Mutating a nanobody against ribosomal protein uL23

The target is large ribosomal subunit protein uL23 from Herpetosiphon aurantiacus: MNAHDIIIRPVITEKNTALMEEGKYTFEVAQEANKPMIKAAVQQIFNVNVKAVNTMNVKGKLKVRRTRNGQQSGYSRSWKKAIVTLAPGERIEIFEDL

The starting nanobody is: QVQLQESGGGLVQAGGSLRLSCAASGQTSSLKSMGWFRQAPGKEREFVALITLRHGRAYYADSVQGRFTISRDNAETTVYLQMNSLKPEDTAVYYCAASREVFPQRTEDVDYWGQGTQVTVSS

Structure prediction before any mutation:
Amino acid sequence: MNAHDIIIRPVITEKNTALMEEGKYTFEVAQEANKPMIKAAVQQIFNVNVKAVNTMNVKGKLKVRRTRNGQQSGYSRSWKKAIVTLAPGERIEIFEDL
Amino acid sequence: QVQLQESGGGLVQAGGSLRLSCAASGQTSSLKSMGWFRQAPGKEREFVALITLRHGRAYYADSVQGRFTISRDNAETTVYLQMNSLKPEDTAVYYCAASREVFPQRTEDVDYWGQGTQVTVSS
Repeated sequence: MNAHDIIIRPVITEKNTALMEEGKYTFEVAQEANKPMIKAAVQQIFNVNVKAVNTMNVKGKLKVRRTRNGQQSGYSRSWKKAIVTLAPGERIEIFEDL
Repeated sequence: QVQLQESGGGLVQAGGSLRLSCAASGQTSSLKSMGWFRQAPGKEREFVALITLRHGRAYYADSVQGRFTISRDNAETTVYLQMNSLKPEDTAVYYCAASREVFPQRTEDVDYWGQGTQVTVSS
């Protein structure tokens, strides 16, 4: 599993914008990725030193709709979130292109 | 509503070089990145390289890192892929890709595709 399979996309929200001032950057990552894999992938792709990785699962939301064959229900997509803390003085510049 | 036109493919000996070009036309103001994928016979289309259109930040697949360089011309929304030290396993159809996302490394994240250009590397 290579680095580009592990790191899916950068994520930006109002809350995580403040975290970037603390050197913390948020990504969507592969469900099967663990913290060491995420650390290595971020260091390789973005050429930075990573101090810490925290992961969490973001649950999908229930969606319900009606069809000709009856009521259909399901959940919107769940995804895995990683917050990566960089060594002091380092930045991940792709977030400026968002 | 965005058209991508690739050029520059061909036949080259192992160790040689090629330069691919891709020009985007149409409603290009919504694009945030452009790049290249490739597809070898019997395989899935795979990521090769991308460049962001605002600040020109480049990212590469591991298999081409250090050998390929992606660049762009801001004025014309054109990207280039300089392919050096080519190997037989680089043989594929190379597709230009454009996206409204800044980091489209999966085919499902690509919004527009070119028609493809063949690159063949002989041993």

The target site combines a hydrophobic patch (P10, I45, F46, I94), an acidic stretch (E93, E96, D97) and an N-terminal segment running from H4 to R9. The nanobody meets it with CDR2, CDR3 and some framework residues. Numbering is sequential along each chain, without an antibody scheme. All structures and binding outcomes here are computed, not measured. Each trial mutates the current lead, initially the starting nanobody, and is compared with it.

Trial 1. What do E101F, V102S and Q105R do together in CDR3?

Result: Predicted binding is much weaker. In the current lead, E101 forms a salt bridge with target R9, V102 rests against target I94, D97 and L98, and Q105 hydrogen-bonds to target H4. The variant has no reliable pose, so its contacts are unknown, though removing both an acid and a hydrophobic side chain could be costly.

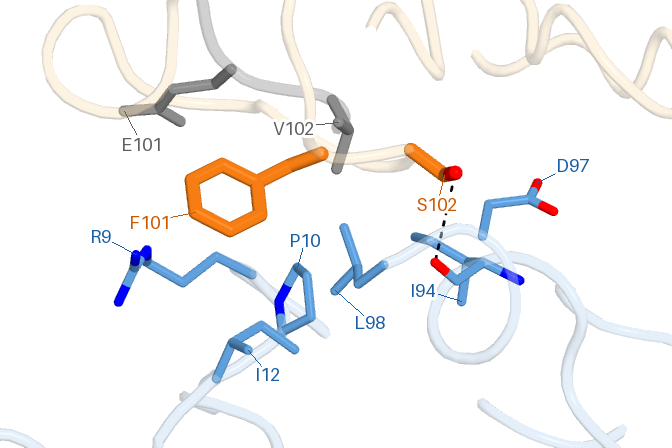
V102S and E101F near target R9, I94, D97 and L98, with old side chains gray, new ones orange and target residues blue. Only one of the repeated predictions is pictured each time, with dashes for its possible hydrogen bonds; the text follows the consensus of the predictions, so the two can differ.

Trial 2. How does V102Y fare alone?

Result: The modelled interface deteriorates sharply, and no dependable pose emerges. The space valine occupies beside target I94 and L98 may suit a compact branched side chain better than a large ring.

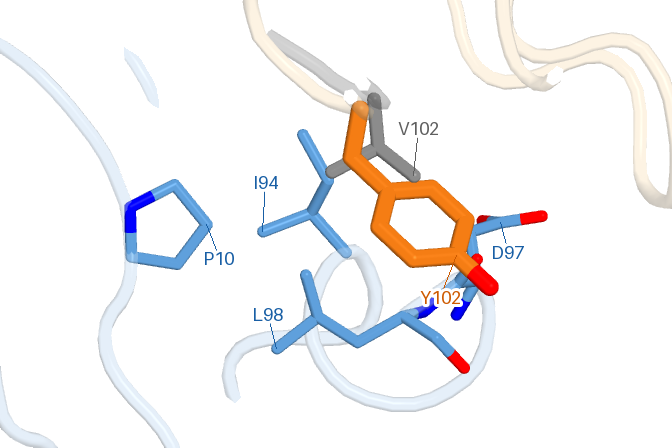
V102Y laid onto the earlier design's pose, near target P10, I94, D97 and L98.

Trial 3. What follows from T52P, R54Q and R57H in CDR2?

Result: The predicted effect is strongly negative, with the placement left uncertain. Binder R54 only grazes the target, but T52 hydrogen-bonds to target D97 and R57 forms salt bridges with target E93, E96 and D97. Proline lacks a hydroxyl and histidine is mostly neutral, so the loop probably matches the acidic stretch less well.

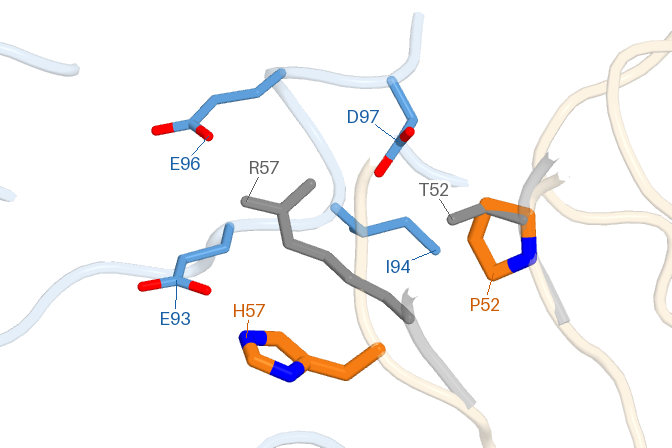
R57H and T52P laid onto the earlier design's pose, near target E93, I94, E96 and D97.

Trial 4. What happens with D109E in CDR3?

Result: Predicted binding is weaker. Glutamate keeps the salt bridge that aspartate makes with target R9. Binder R57 gains packing on target E96, and binder R106 no longer sits near the like-charged R9. These contacts do not explain the decline.

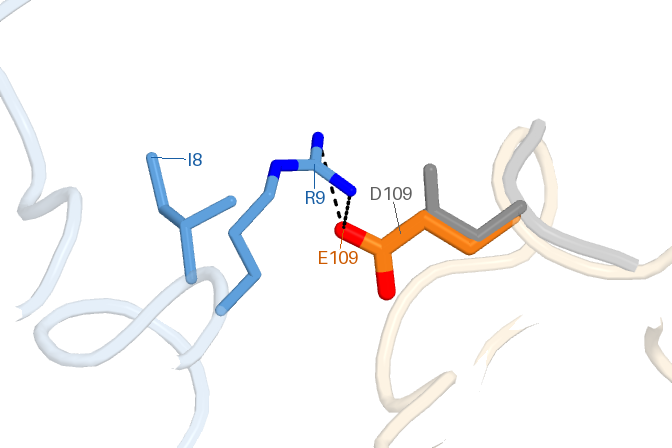
D109E beside target I8 and R9.

Trial 5. How does the design respond to R54K in CDR2 with Q105M and R106S in CDR3?

Result: The modelled interface deteriorates greatly. K54 settles against target D97. M105 still touches target H4 but lacks glutamine's hydrogen bond, while S106 gives up arginine's packing on target I8 and finds no stable partner. A looser hold on the N-terminal segment is a plausible cause.

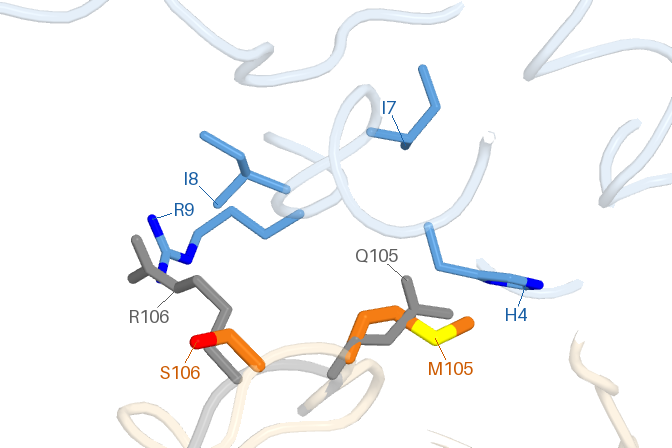
Q105M and R106S with target H4, I7, I8 and R9.

Trial 6. What comes of R57F in CDR2 with F103W and Q105K in CDR3?

Result: There is a large negative predicted effect. F57 trades arginine's salt bridges for packing on target F46 and I94. W103 covers the same hydrophobic patch as phenylalanine, and K105 bonds to the backbone of target H4 and I7, while binder F47 loses contact with H4. The lost charge pairing is a likely contributor, but no mutation is isolated.

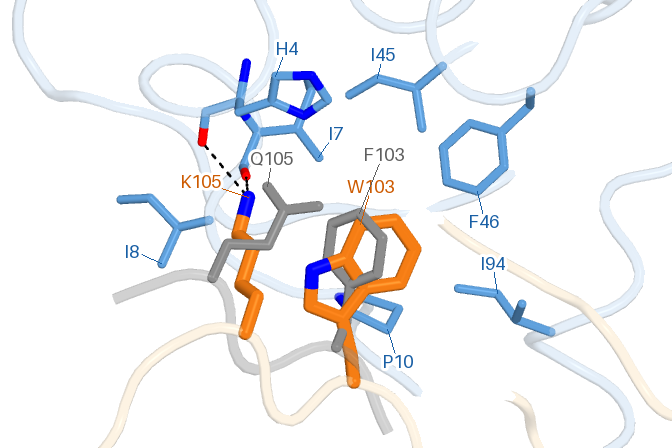
F103W and Q105K among target H4, I7, P10, I45, F46 and I94.

Trial 7. What does H55R do in CDR2?

Result: The predicted effect is negative. Arginine keeps the packing on target E96 and D97 and the backbone hydrogen bond to D97. It adds a salt bridge with E96 but drops histidine's other hydrogen bond to D97. That bond may be worth more than extra charge, even beside acids.

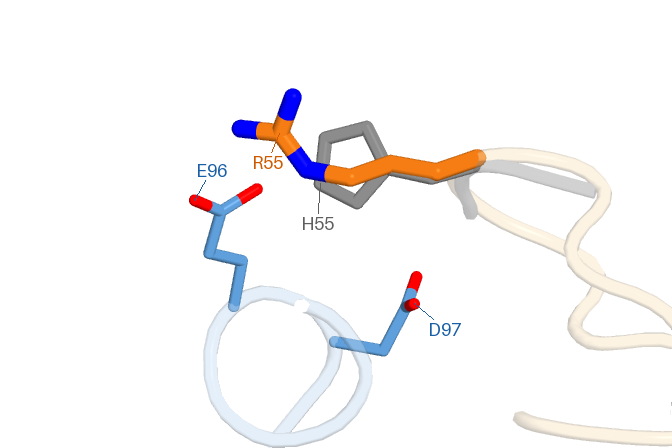
H55R beside target E96 and D97.

Trial 8. How do T52Q and Y59F in CDR2 fare with R106N in CDR3?

Result: Predicted binding becomes far weaker, and the model cannot place the nanobody with confidence. In the current lead, T52 bonds to target D97, Y59 lies on target I45, F46 and I94, and R106 leans on target I8. A longer side chain at 52, a missing hydroxyl at 59 or a shorter side chain at 106 could each matter.

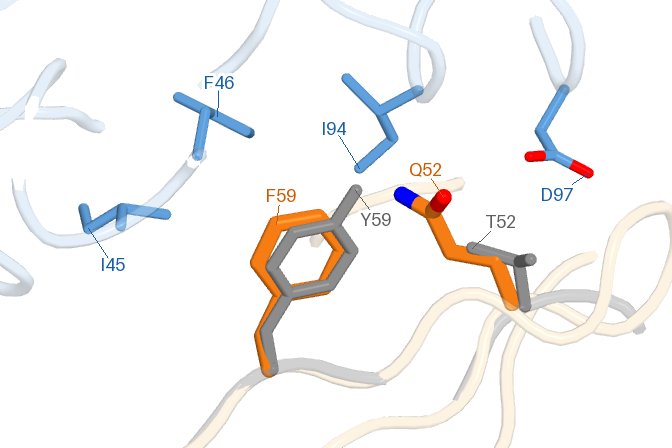
T52Q and Y59F laid onto the earlier design's pose, near target I45, F46, I94 and D97.

Trial 9. What is the effect of D109P?

Result: The modelled interface deteriorates severely, leaving no trustworthy pose. Proline cannot reproduce aspartate's salt bridge with target R9. It also restricts the backbone and offers no side-chain hydrogen bond, so it may disturb both the shape and the polar contacts of CDR3.

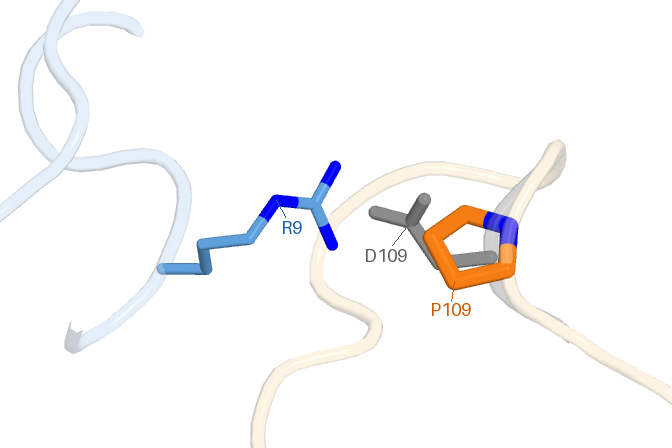
D109P laid onto the earlier design's pose, near target R9.

Trial 10. What happens when R54H and Y59F in CDR2 accompany F103L in CDR3?

Result: The predicted effect is heavily negative, and the pose is unresolved. Binder R54 is peripheral, whereas Y59 and F103 both cover target I45, F46 and I94, with F103 also reaching P10. Leucine may fill this patch less well than a ring, although Y59F, shared with trial 8, could also be responsible.

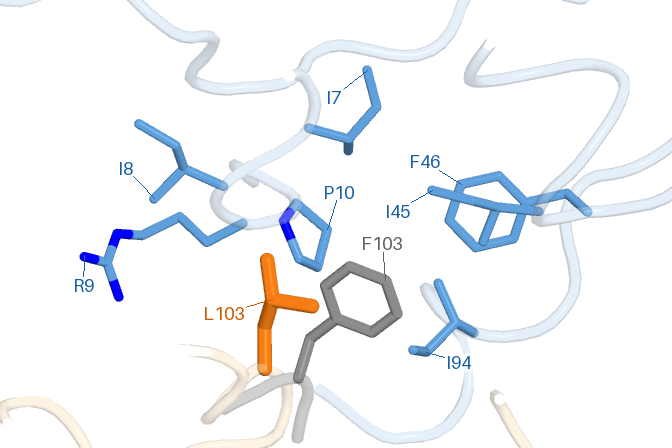
F103L laid onto the earlier design's pose, near target P10, I45, F46 and I94.

Trial 11. What do T52V in CDR2 and R106K and D109S in CDR3 produce?

Result: Predicted binding is much weaker, with no convincing pose. Valine resembles threonine in shape but lacks a hydroxyl to offer target D97. Lysine keeps the charge of R106, which touches target I8, while serine removes an acid paired with target R9. Their separate effects cannot be told apart.

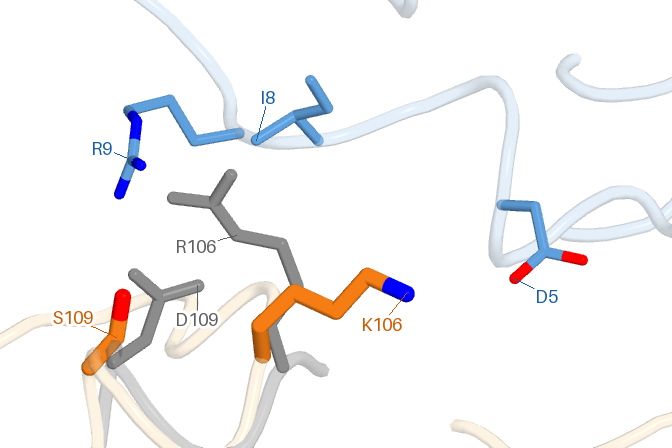
R106K and D109S laid onto the earlier design's pose, near target D5, I8 and R9.

Trial 12. How does R54H in CDR2 fare with Q105H and D109Q in CDR3?

Result: The modelled interface improves, and this variant becomes the current lead. H54 remains marginal. H105 keeps glutamine's packing and hydrogen bond with target H4 and adds bonds to the backbone of target I7 and I8. Q109 exchanges the salt bridge with target R9 for a bond to the I8 backbone.

Elsewhere, binder R106 leaves R9 and bonds to the backbone of target H4 and D5, binder Y59 bonds to the target I94 backbone, and binder Y60 loses its bond to H4. Richer hydrogen bonding along the N-terminal backbone may explain the gain, but credit belongs to the mutations as a group.

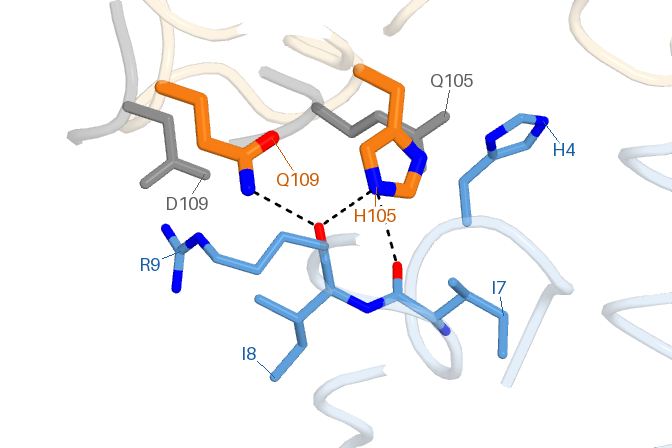
Q105H and D109Q with target H4, I7, I8 and R9.

Trial 13. What does V102M do to the current lead?

Result: Predicted binding is far weaker. Methionine retains valine's contacts with target I94 and D97 but loses L98. Together with V102Y, this suggests that the position needs a compact shape as well as hydrophobicity.

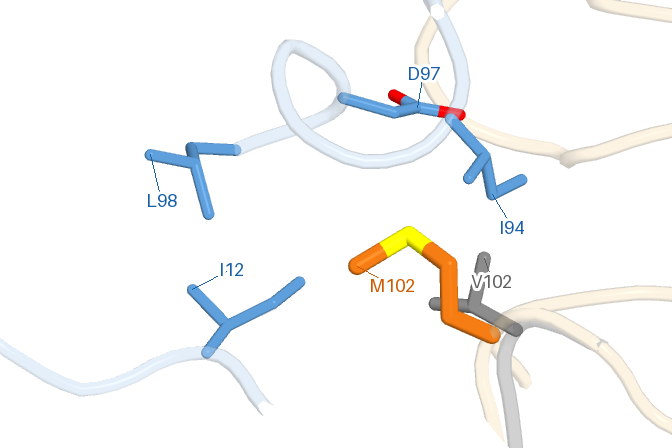
V102M near target I12, I94, D97 and L98.

Trial 14. What follows from F103Y?

Result: The predicted effect is positive, and the mutation is carried into the current lead. Tyrosine keeps the packing on target P10, I45 and I94, gives up F46, reaches H4 and I7, and hydrogen-bonds to H4. Binder Y60 regains its bond to target H4, H105 shifts its H4 bond to the backbone, and Y59 gains packing on target I45 while losing its I94 bond. The added hydroxyl probably helps by tying the ring on the hydrophobic patch to the N-terminal segment.

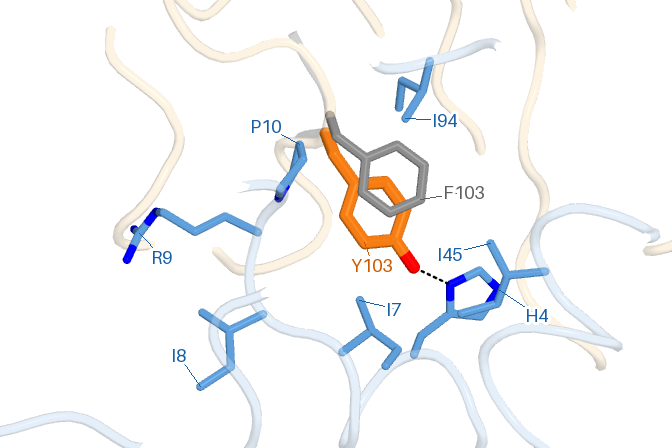
F103Y among target H4, I7, P10, I45 and I94.

Trial 15. How do Y103W, H105K and Q109D fare together?

Result: The modelled interface deteriorates substantially. W103 spreads over target I7 through P10 as well as I45, F46 and I94, but loses tyrosine's bond to H4. K105 still bonds to target H4 and I7 but no longer touches I8. D109 loses the bond to the I8 backbone without recovering its original salt bridge. Broader packing apparently fails to offset these losses.

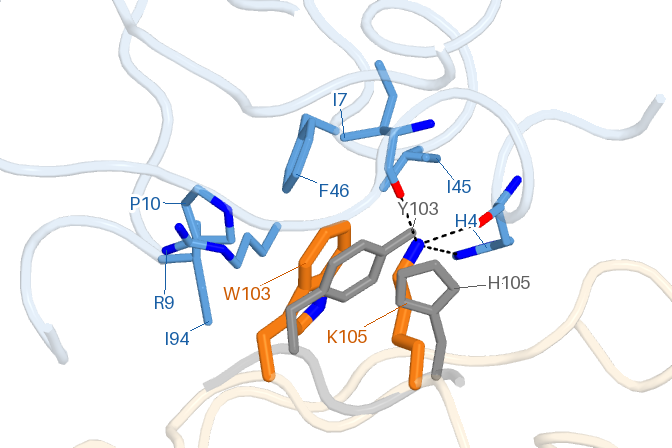
Y103W and H105K among target H4, I7, P10, I45, F46 and I94.

Trial 16. What happens with H55R in CDR2 and E101R and Y103W in CDR3?

Result: Predicted binding is weaker by a wide margin. R55 forms salt bridges with target E96 and D97 in place of histidine's hydrogen bonds. R101 hardly reaches target R9, replacing a salt bridge with a like charge, and W103 again lacks the bond to target H4. All three may contribute, though only H55R has been tested alone.

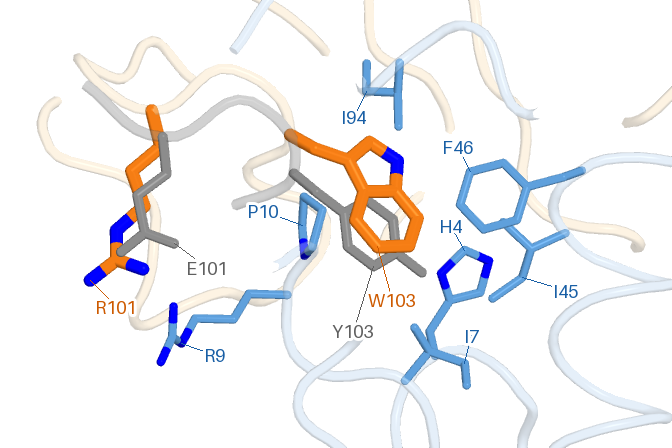
Y103W and E101R near target H4, R9, P10, I45, F46 and I94.

The best design comes from trial 14 and carries R54H, F103Y, Q105H and D109Q. Its modelled interface is confident, and its predicted binding is much stronger than at the start.

Its sequence is: QVQLQESGGGLVQAGGSLRLSCAASGQTSSLKSMGWFRQAPGKEREFVALITLHHGRAYYADSVQGRFTISRDNAETTVYLQMNSLKPEDTAVYYCAASREVYPHRTEQVDYWGQGTQVTVSS

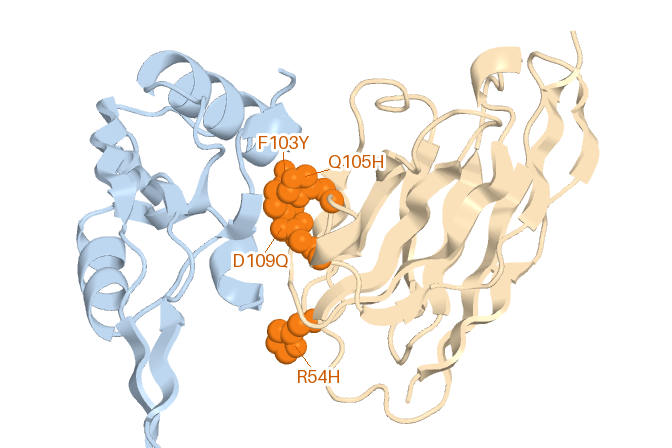
The final complex, with the target pale blue, the binder pale orange and side chains that differ from the start as orange spheres.

At the target's hydrophobic patch, the predictions favor a compact valine at binder position 102 and tyrosine at 103, whose ring packs while its hydroxyl can reach target H4. Binder Y59 covers the same patch. Along the acidic stretch, they favor keeping binder T52 and H55 as hydrogen-bond partners for target D97, with R57 supplying positive charge. At the N-terminal segment, they favor binder E101 opposite target R9, with H105 and Q109 bonding to the target backbone, supported by framework F47 and Y60 at target H4.

The predictions argue against tyrosine or methionine at binder position 102, arginine at 55, and glutamate or proline at 109. Tryptophan at 103 and replacements at 52, 57, 59, 101 and 106 also fare poorly, but only in combinations, so those warnings are less certain.